The starting design is a nanobody (VHH) modelled against a HEAT repeat domain-containing protein from Anaerolineaceae, with its three CDR loops resting on the target's helices and neighbouring loops.

Target sequence: MNIMLKKLAGGDLRSIGNSDEIVKIILKNTGDFKHLFEGLYSADPVIRMRSADAIEKITQTRPDLLYHYKNEILDLATKTEQKEMRWHFAQIMPRLDLAEHERKHAFHIIEGYLNSQSAIVQACSLECLYDLGEKDAVLREKAIDYLQQGLESNYKAVQARSRKILSKNDVK

Starting design: QVQLVESGGGLVQPGGRLRLSCAASGFTDLIFEMQWYRQSPGTERELVAAIILDSGRADYGDSVKGRFTISRDNAKTTVYLEMNSLKPEDTATYYCSARAESTDYWGRGTQVTVSS

Predicted complex (target, then binder):
Amino acid sequence: MNIMLKKLAGGDLRSIGNSDEIVKIILKNTGDFKHLFEGLYSADPVIRMRSADAIEKITQTRPDLLYHYKNEILDLATKTEQKEMRWHFAQIMPRLDLAEHERKHAFHIIEGYLNSQSAIVQACSLECLYDLGEKDAVLREKAIDYLQQGLESNYKAVQARSRKILSKNDVK
Amino acid sequence: QVQLVESGGGLVQPGGRLRLSCAASGFTDLIFEMQWYRQSPGTERELVAAIILDSGRADYGDSVKGRFTISRDNAKTTVYLEMNSLKPEDTATYYCSARAESTDYWGRGTQVTVSS
Repeated sequence: MNIMLKKLAGGDLRSIGNSDEIVKIILKNTGDFKHLFEGLYSADPVIRMRSADAIEKITQTRPDLLYHYKNEILDLATKTEQKEMRWHFAQIMPRLDLAEHERKHAFHIIEGYLNSQSAIVQACSLECLYDLGEKDAVLREKAIDYLQQGLESNYKAVQARSRKILSKNDVK
Repeated sequence: QVQLVESGGGLVQPGGRLRLSCAASGFTDLIFEMQWYRQSPGTERELVAAIILDSGRADYGDSVKGRFTISRDNAKTTVYLEMNSLKPEDTATYYCSARAESTDYWGRGTQVTVSS
């Protein structure tokens, strides 16, 4: 077993369960990113969540590390029912180098997340849909329609995210 | 501004009990997990306990399993650490941390001293 996964999974590794520590370790030696990615398949939902969070924070500055994992991410995002996985996939999906048909596929996956009973899943998903529409006028128009509906959400967090993103769109 | 304020630290005898609190306020970021860490001088910071705010699922460091309990009050956005059967090796500064969608936040810490 990869020592990074041992650190995420086991007792000795509890002392570094913070994503900032794992992010620092992987950014110093990016060859270990593949072993962090294996954490997304763990049977332990805490390890899955912490792995996804570390991957998300790493790929804020190094999205190129996702290059070989596009199909795996699309498959996991389709299949997962874990809300913590869904919102992290919504955050990383726009960082993938997606062809036109793949963007439409990703958009469809994330549309399904809007039915979630989680404010953070819905908020992250709205932002993802907007970002996926950057180079596709049809997808952008649909994303804006979803954001306008988000202004009337029962979740304050969804309302706030919708306002933030629509404000960003108006500047353009 | 985001603030994490720890309280409840102090001096206690071996075998004693303490309850730490961490109150979170001023969020601009969605927080999904809160954690307790501790650090003694000359050592690295150690994860003590974590709780996922939505589900209440808790996780513990091996050295504190069975003695410490993390819990939450989502109405107040506050987490607690119930510390039982305290030992001198539990002496440390205890820090609250919040894992949020964009980054982690840290409190300033509260001192726990276990001594005769």

Residues are numbered sequentially along each chain, not by an antibody scheme. In CDR1, F32 lies against the target's M49, D53, W87 and H88, while E33 pairs with target R50. CDR2 forms salt bridges to target R14, R50 and K83, and CDR3 makes mostly polar contacts.

All structures and outcomes here are computed from predicted interfaces, not measured. Each mutant is built on, and compared with, the working design, meaning the best so far.

What does D104T do in CDR3?

Result: The rank is about the same, and D104 stays. Aspartate hydrogen-bonds to target N18 and S19 and pairs with K57, but sits near the acidic D20 and D53. Threonine only grazes D20, so the lost attractions and the relieved repulsion may cancel.

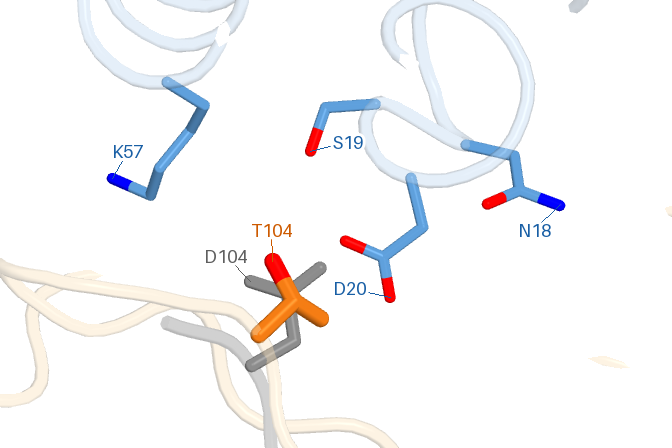
D104T beside target N18, S19, D20 and K57, with the old side chain gray, the new one orange and target residues blue. Only one of the repeated predictions is pictured each time, with dashes for its possible hydrogen bonds; a bond that most other predictions lack is treated as absent in the text.

How does S102P, also in CDR3, fare?

Result: It ranks higher and becomes the working design. A backbone hydrogen bond to target Q60 disappears, and proline only brushes R161. The nanobody shifts, bringing its L47 against target I16 and N18 and its I52 against target V46, while other contacts lapse. The benefit may come from this repositioning.

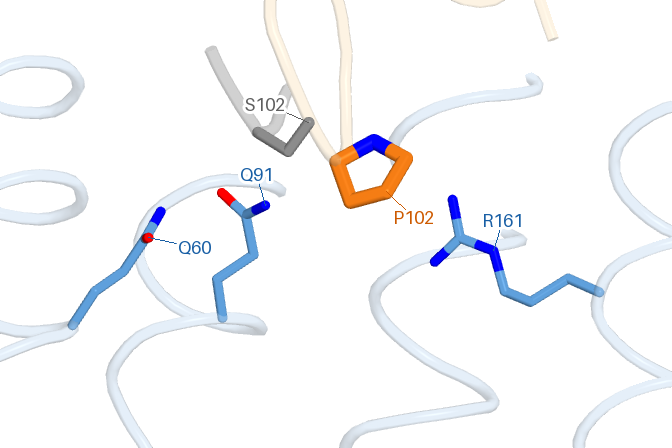
S102P with target Q60, Q91 and R161.

What happens with E101V next door?

Result: This mutant ranks higher, and V101 is carried forward. In the shifted pose, glutamate hydrogen-bonds to target H88 and Q91 but lies close to the acidic D53 and E56. Valine gives up those bonds and keeps the packing against target W87, I120 and C124. A nonpolar side chain probably suits a hydrophobic patch bordered by negative charge.

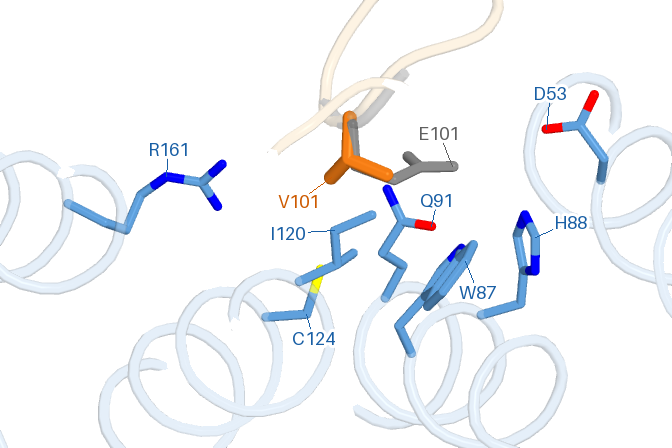
E101V among target D53, W87, H88, Q91, I120 and C124.

How does lengthening a CDR3 acid with D104E affect the design?

Result: The design ranks lower. Glutamate loses the salt bridge to target K57 yet remains near D20, and a new bridge from binder R99 to target D53 does not compensate. Unlike threonine, it seems to lose the attraction while retaining the repulsion.

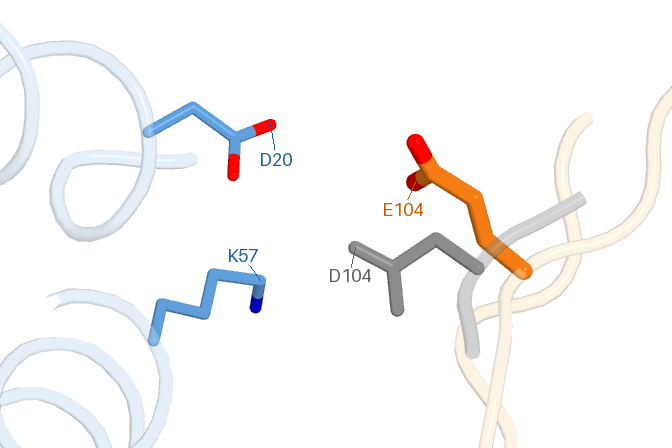
D104E with target D20 and K57.

Where does the CDR3 replacement P102V land?

Result: It ranks far lower. Proline lightly touches target Q60, Q91 and R161, and valine only R161. Elsewhere, some contacts form, while binder L47 leaves target N18 and binder R99 loses target D20. These exchanges do not clearly explain so large a drop, though a branched side chain may distort the loop.

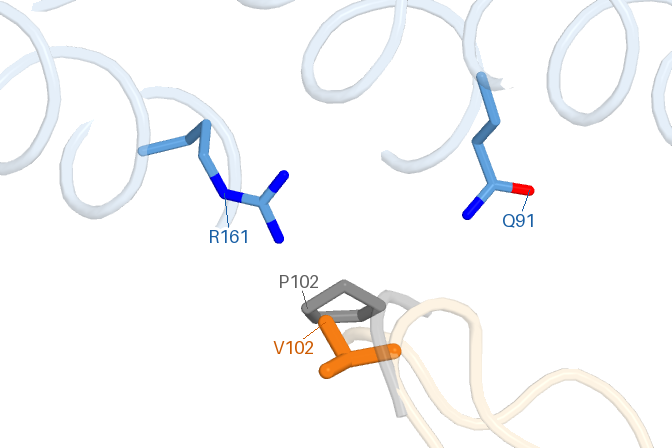
P102V near target Q91 and R161.

What about D59P in CDR2?

Result: The mutant ranks lower. A salt bridge to target R50 gives way to packing against target I16, which appears to be worth less than the charge pair.

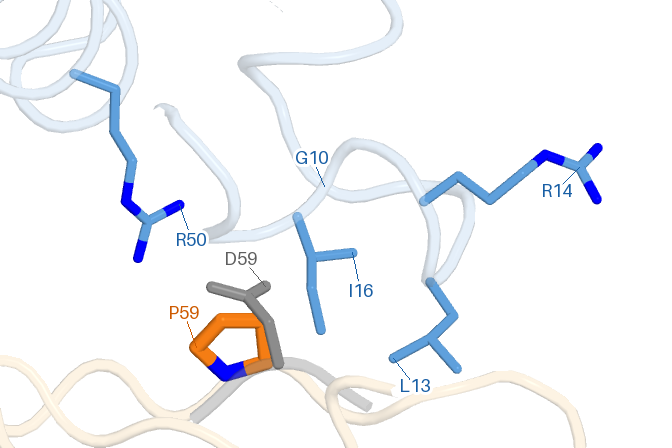
D59P with target R14, I16 and R50.

What does proline do elsewhere in CDR2, as D54P?

Result: Here the design ranks far lower. Aspartate pairs with target K83, despite the nearby E84, whereas proline hardly reaches either. The missing salt bridge is a likely cause, and proline may also strain the backbone.

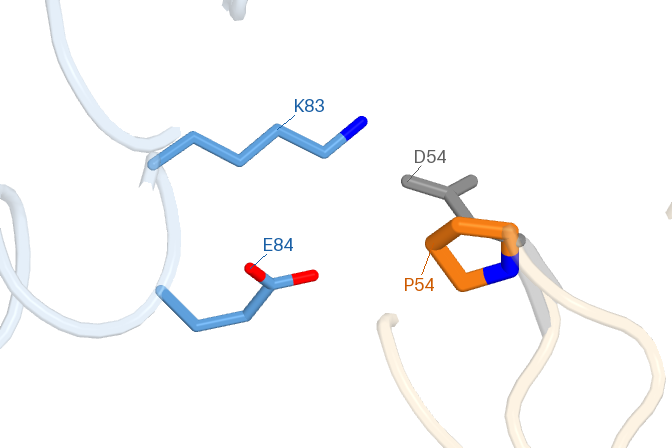
D54P beside target K83 and E84.

How does D29A in CDR1 compare?

Result: The rank barely moves, and the replacement is not kept. Aspartate skims target A119 and I120, and alanine skims I120 and A157, suggesting a position at the edge of the interface.

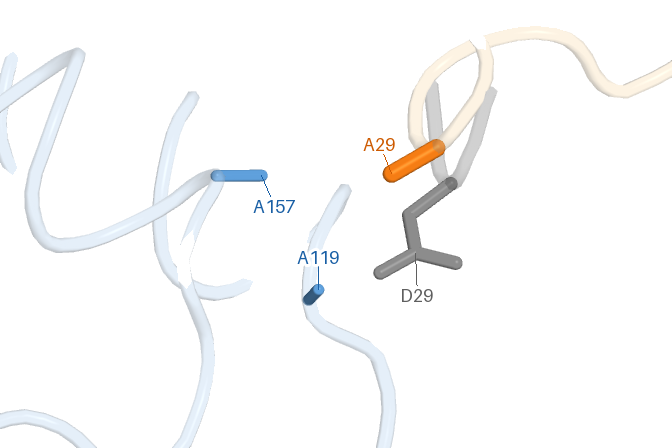
D29A with target A119 and A157.

And a large side chain there, D29Y?

Result: It ranks about level with the working design, so D29 remains. Tyrosine reaches far enough to rest against target K156, but that extra contact at the rim brings no evident benefit.

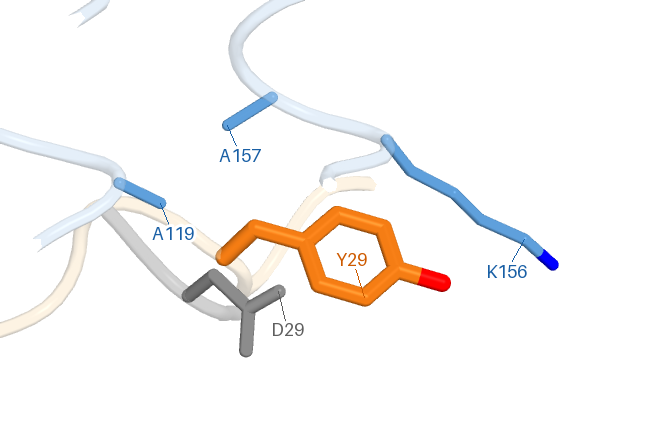
D29Y with target A119, K156 and A157.

What follows from L30V in CDR1?

Result: Valine ranks lower than leucine. The shorter side chain packs against target I120 instead of A157, and the binder's framework residue L47 loses contact with target N18. The cost may reflect a subtle change in how the nanobody sits.

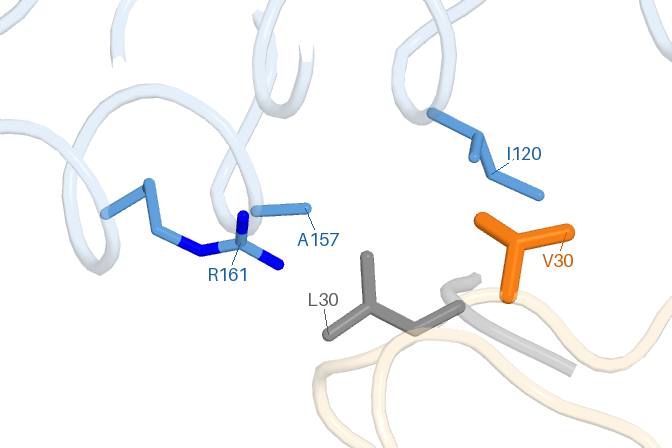
L30V near target I120, A157 and R161.

How does the design respond to P102G in CDR3?

Result: It ranks higher, and G102 joins V101 in the working design. Where proline made only glancing contacts, glycine restores the backbone hydrogen bond to target Q60. Binder F32 also settles against target D53, although some contacts are lost and some like charges draw closer. Glycine's small size and flexibility probably help the loop fit.

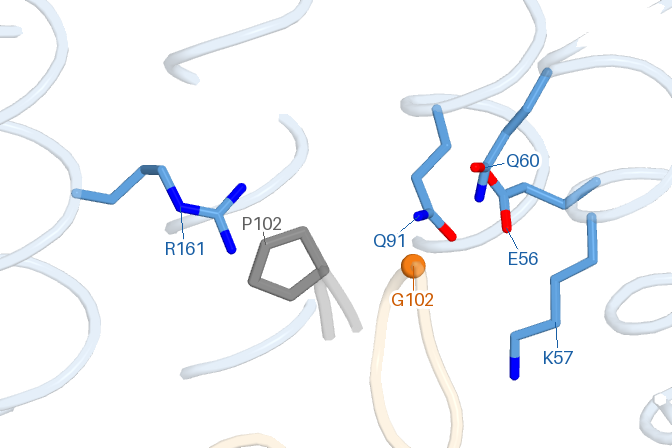
P102G with target E56, K57, Q60, Q91 and R161.

What is the effect of Q35H, at the end of CDR1?

Result: This replacement ranks lower. Glutamine hydrogen-bonds to the backbone of target G17, which histidine scarcely touches, and the bond from binder G102 to target Q60 also goes. The rigid ring may be unable to place a donor where the amide does.

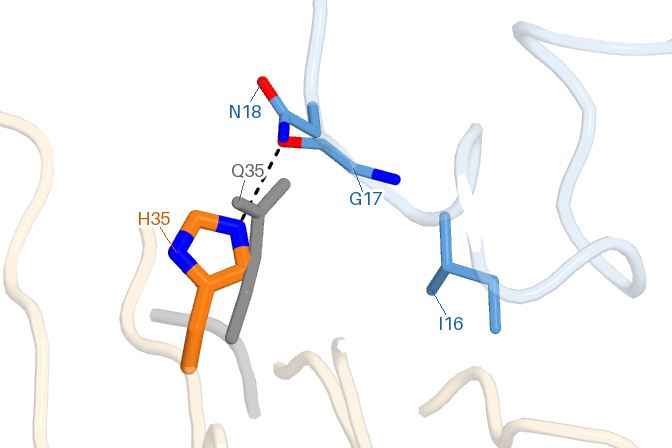
Q35H beside target I16, G17 and N18.

How does E33W in CDR1 turn out?

Result: It ranks far lower. Tryptophan lies against target D53 and H88 but cannot replace the salt bridge to R50. The nanobody moves, pulling its F32 off target M49 and D53 and its I52 off target V46. New salt bridges from binder D29 to target R161 and K164 do not make up the difference.

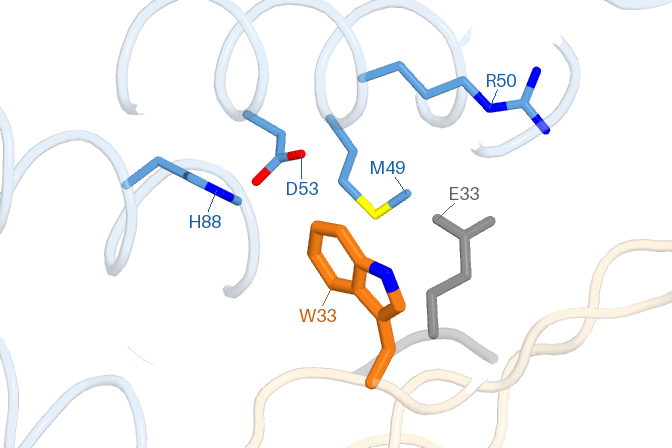
E33W with target M49, R50, D53 and H88.

What does adding a hydroxyl in CDR1 with F32Y do?

Result: The mutant ranks far lower. Tyrosine stays against target W87 and hydrogen-bonds to D53, but loses phenylalanine's packing with M49 and D53. Binder G102 also loses its bond to target Q60. The site seems to prefer a wholly nonpolar ring.

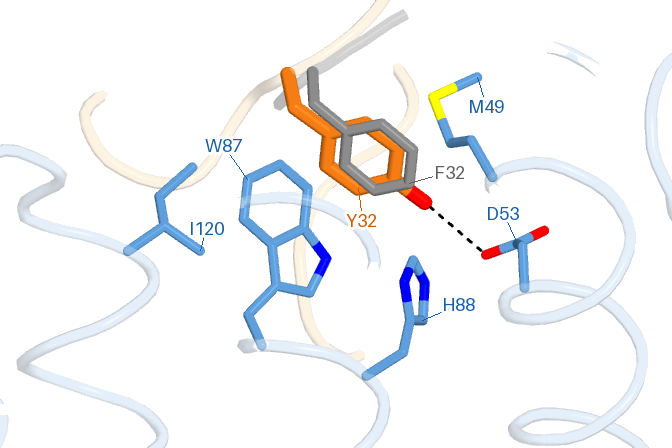
F32Y among target M49, D53, W87 and H88.

Where does E33Y in CDR1 rank?

Result: Far lower than the working design. Tyrosine touches target I16 and hydrogen-bonds to D53 and K57, but the R50 salt bridge is gone. The pose changes, and binder R57 parts from target D44. Both aromatic replacements suggest that glutamate's charge, its slimmer shape or both help hold the pose.

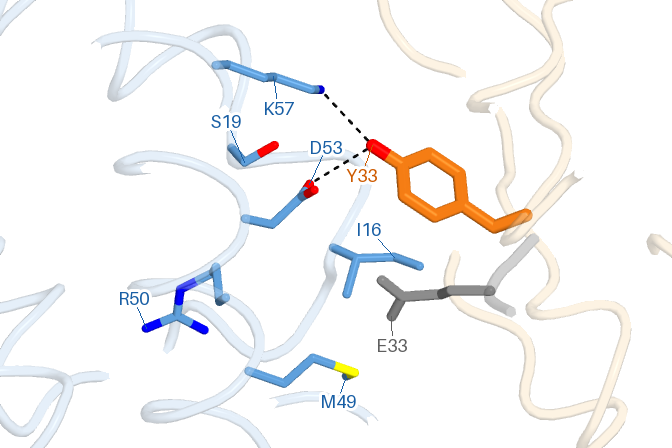
E33Y with target I16, R50, D53 and K57.

What comes of L30M in CDR1?

Result: The rank is essentially unchanged, and L30 is retained. In the current working design, leucine only brushes target I120, A157 and R161, while methionine packs against I120. Valine reached I120 too, so that contact alone appears to offer little.

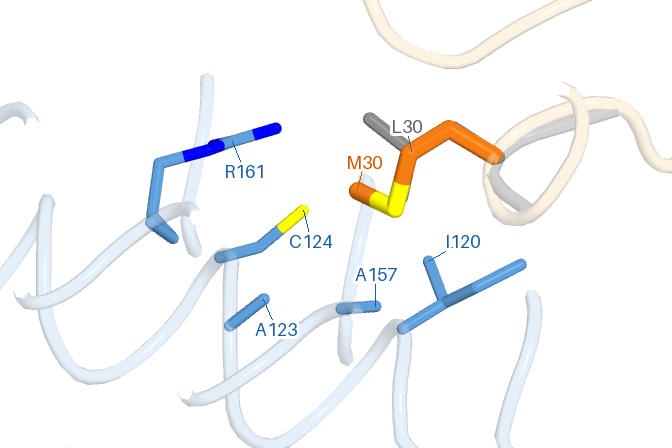
L30M near target I120, A157 and R161.

How does R57F in CDR2 perform?

Result: This design ranks far lower. Phenylalanine preserves the contact with target V46 but loses the salt bridge to D44, and binder L47 and G102 lose their contacts with target G17 and Q60, respectively. Arginine probably fits because it supplies both packing and positive charge.

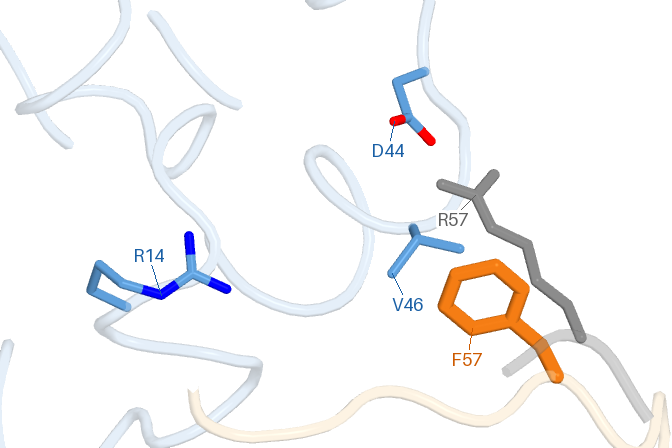
R57F with target R14, D44 and V46.

What happens with G102W in CDR3?

Result: Tryptophan ranks far lower than glycine. It lies against target A123, C124 and R161 and hydrogen-bonds to E127, but the backbone bond to Q60 is lost. The nanobody shifts, and its F32 and L47 leave target D53 and G17, respectively. The bulky ring seems to gain local contacts at the expense of the wider fit.

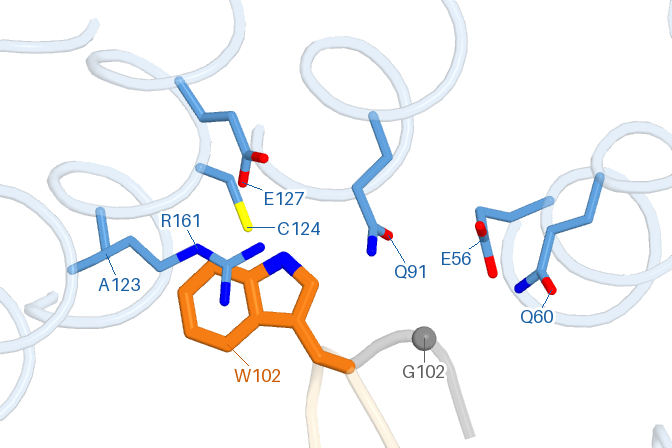
G102W with target Q60, A123, C124, E127 and R161.

The best design overall is E101V+S102G, with position 102 reached by way of proline. It ranks far higher than the starting design, and its interface is predicted with confidence.

Final design: QVQLVESGGGLVQPGGRLRLSCAASGFTDLIFEMQWYRQSPGTERELVAAIILDSGRADYGDSVKGRFTISRDNAKTTVYLEMNSLKPEDTATYYCSARAVGTDYWGRGTQVTVSS

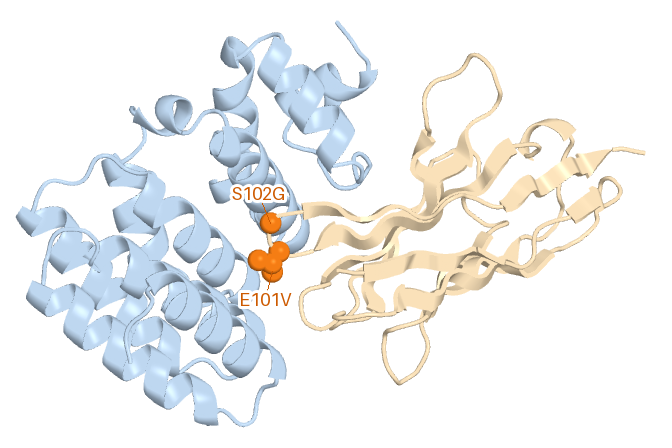
The final complex, with the target pale blue, the binder pale orange and the side chains that differ from the start as orange spheres.

For this target, the predictions favor nonpolar packing around target W87, supported by matched charges. The binder's F32 supplies a plain aromatic ring against target M49, D53 and W87, and its V101 a small hydrophobic group against W87 and C124. Binder position 102 does best with a compact residue, especially glycine, whose backbone reaches target Q60.

Around these, the predictions favor acids at binder positions 33 and 59 for target R50, aspartate at 54 for target K83, arginine at 57 for target D44, and glutamine at 35 for the backbone of target G17. There is more freedom elsewhere in the binder: 29 accepts alanine or tyrosine, 30 accepts methionine, and 104 accepts threonine in the starting design.

The predictions disfavor trading the charges at binder positions 33, 54, 57 and 59 for the aromatic or proline residues tried there. They also argue against a hydroxyl on F32, valine at 30, histidine at 35, valine or tryptophan at 102, and glutamate at 101 or 104, where the target's own acids lie close.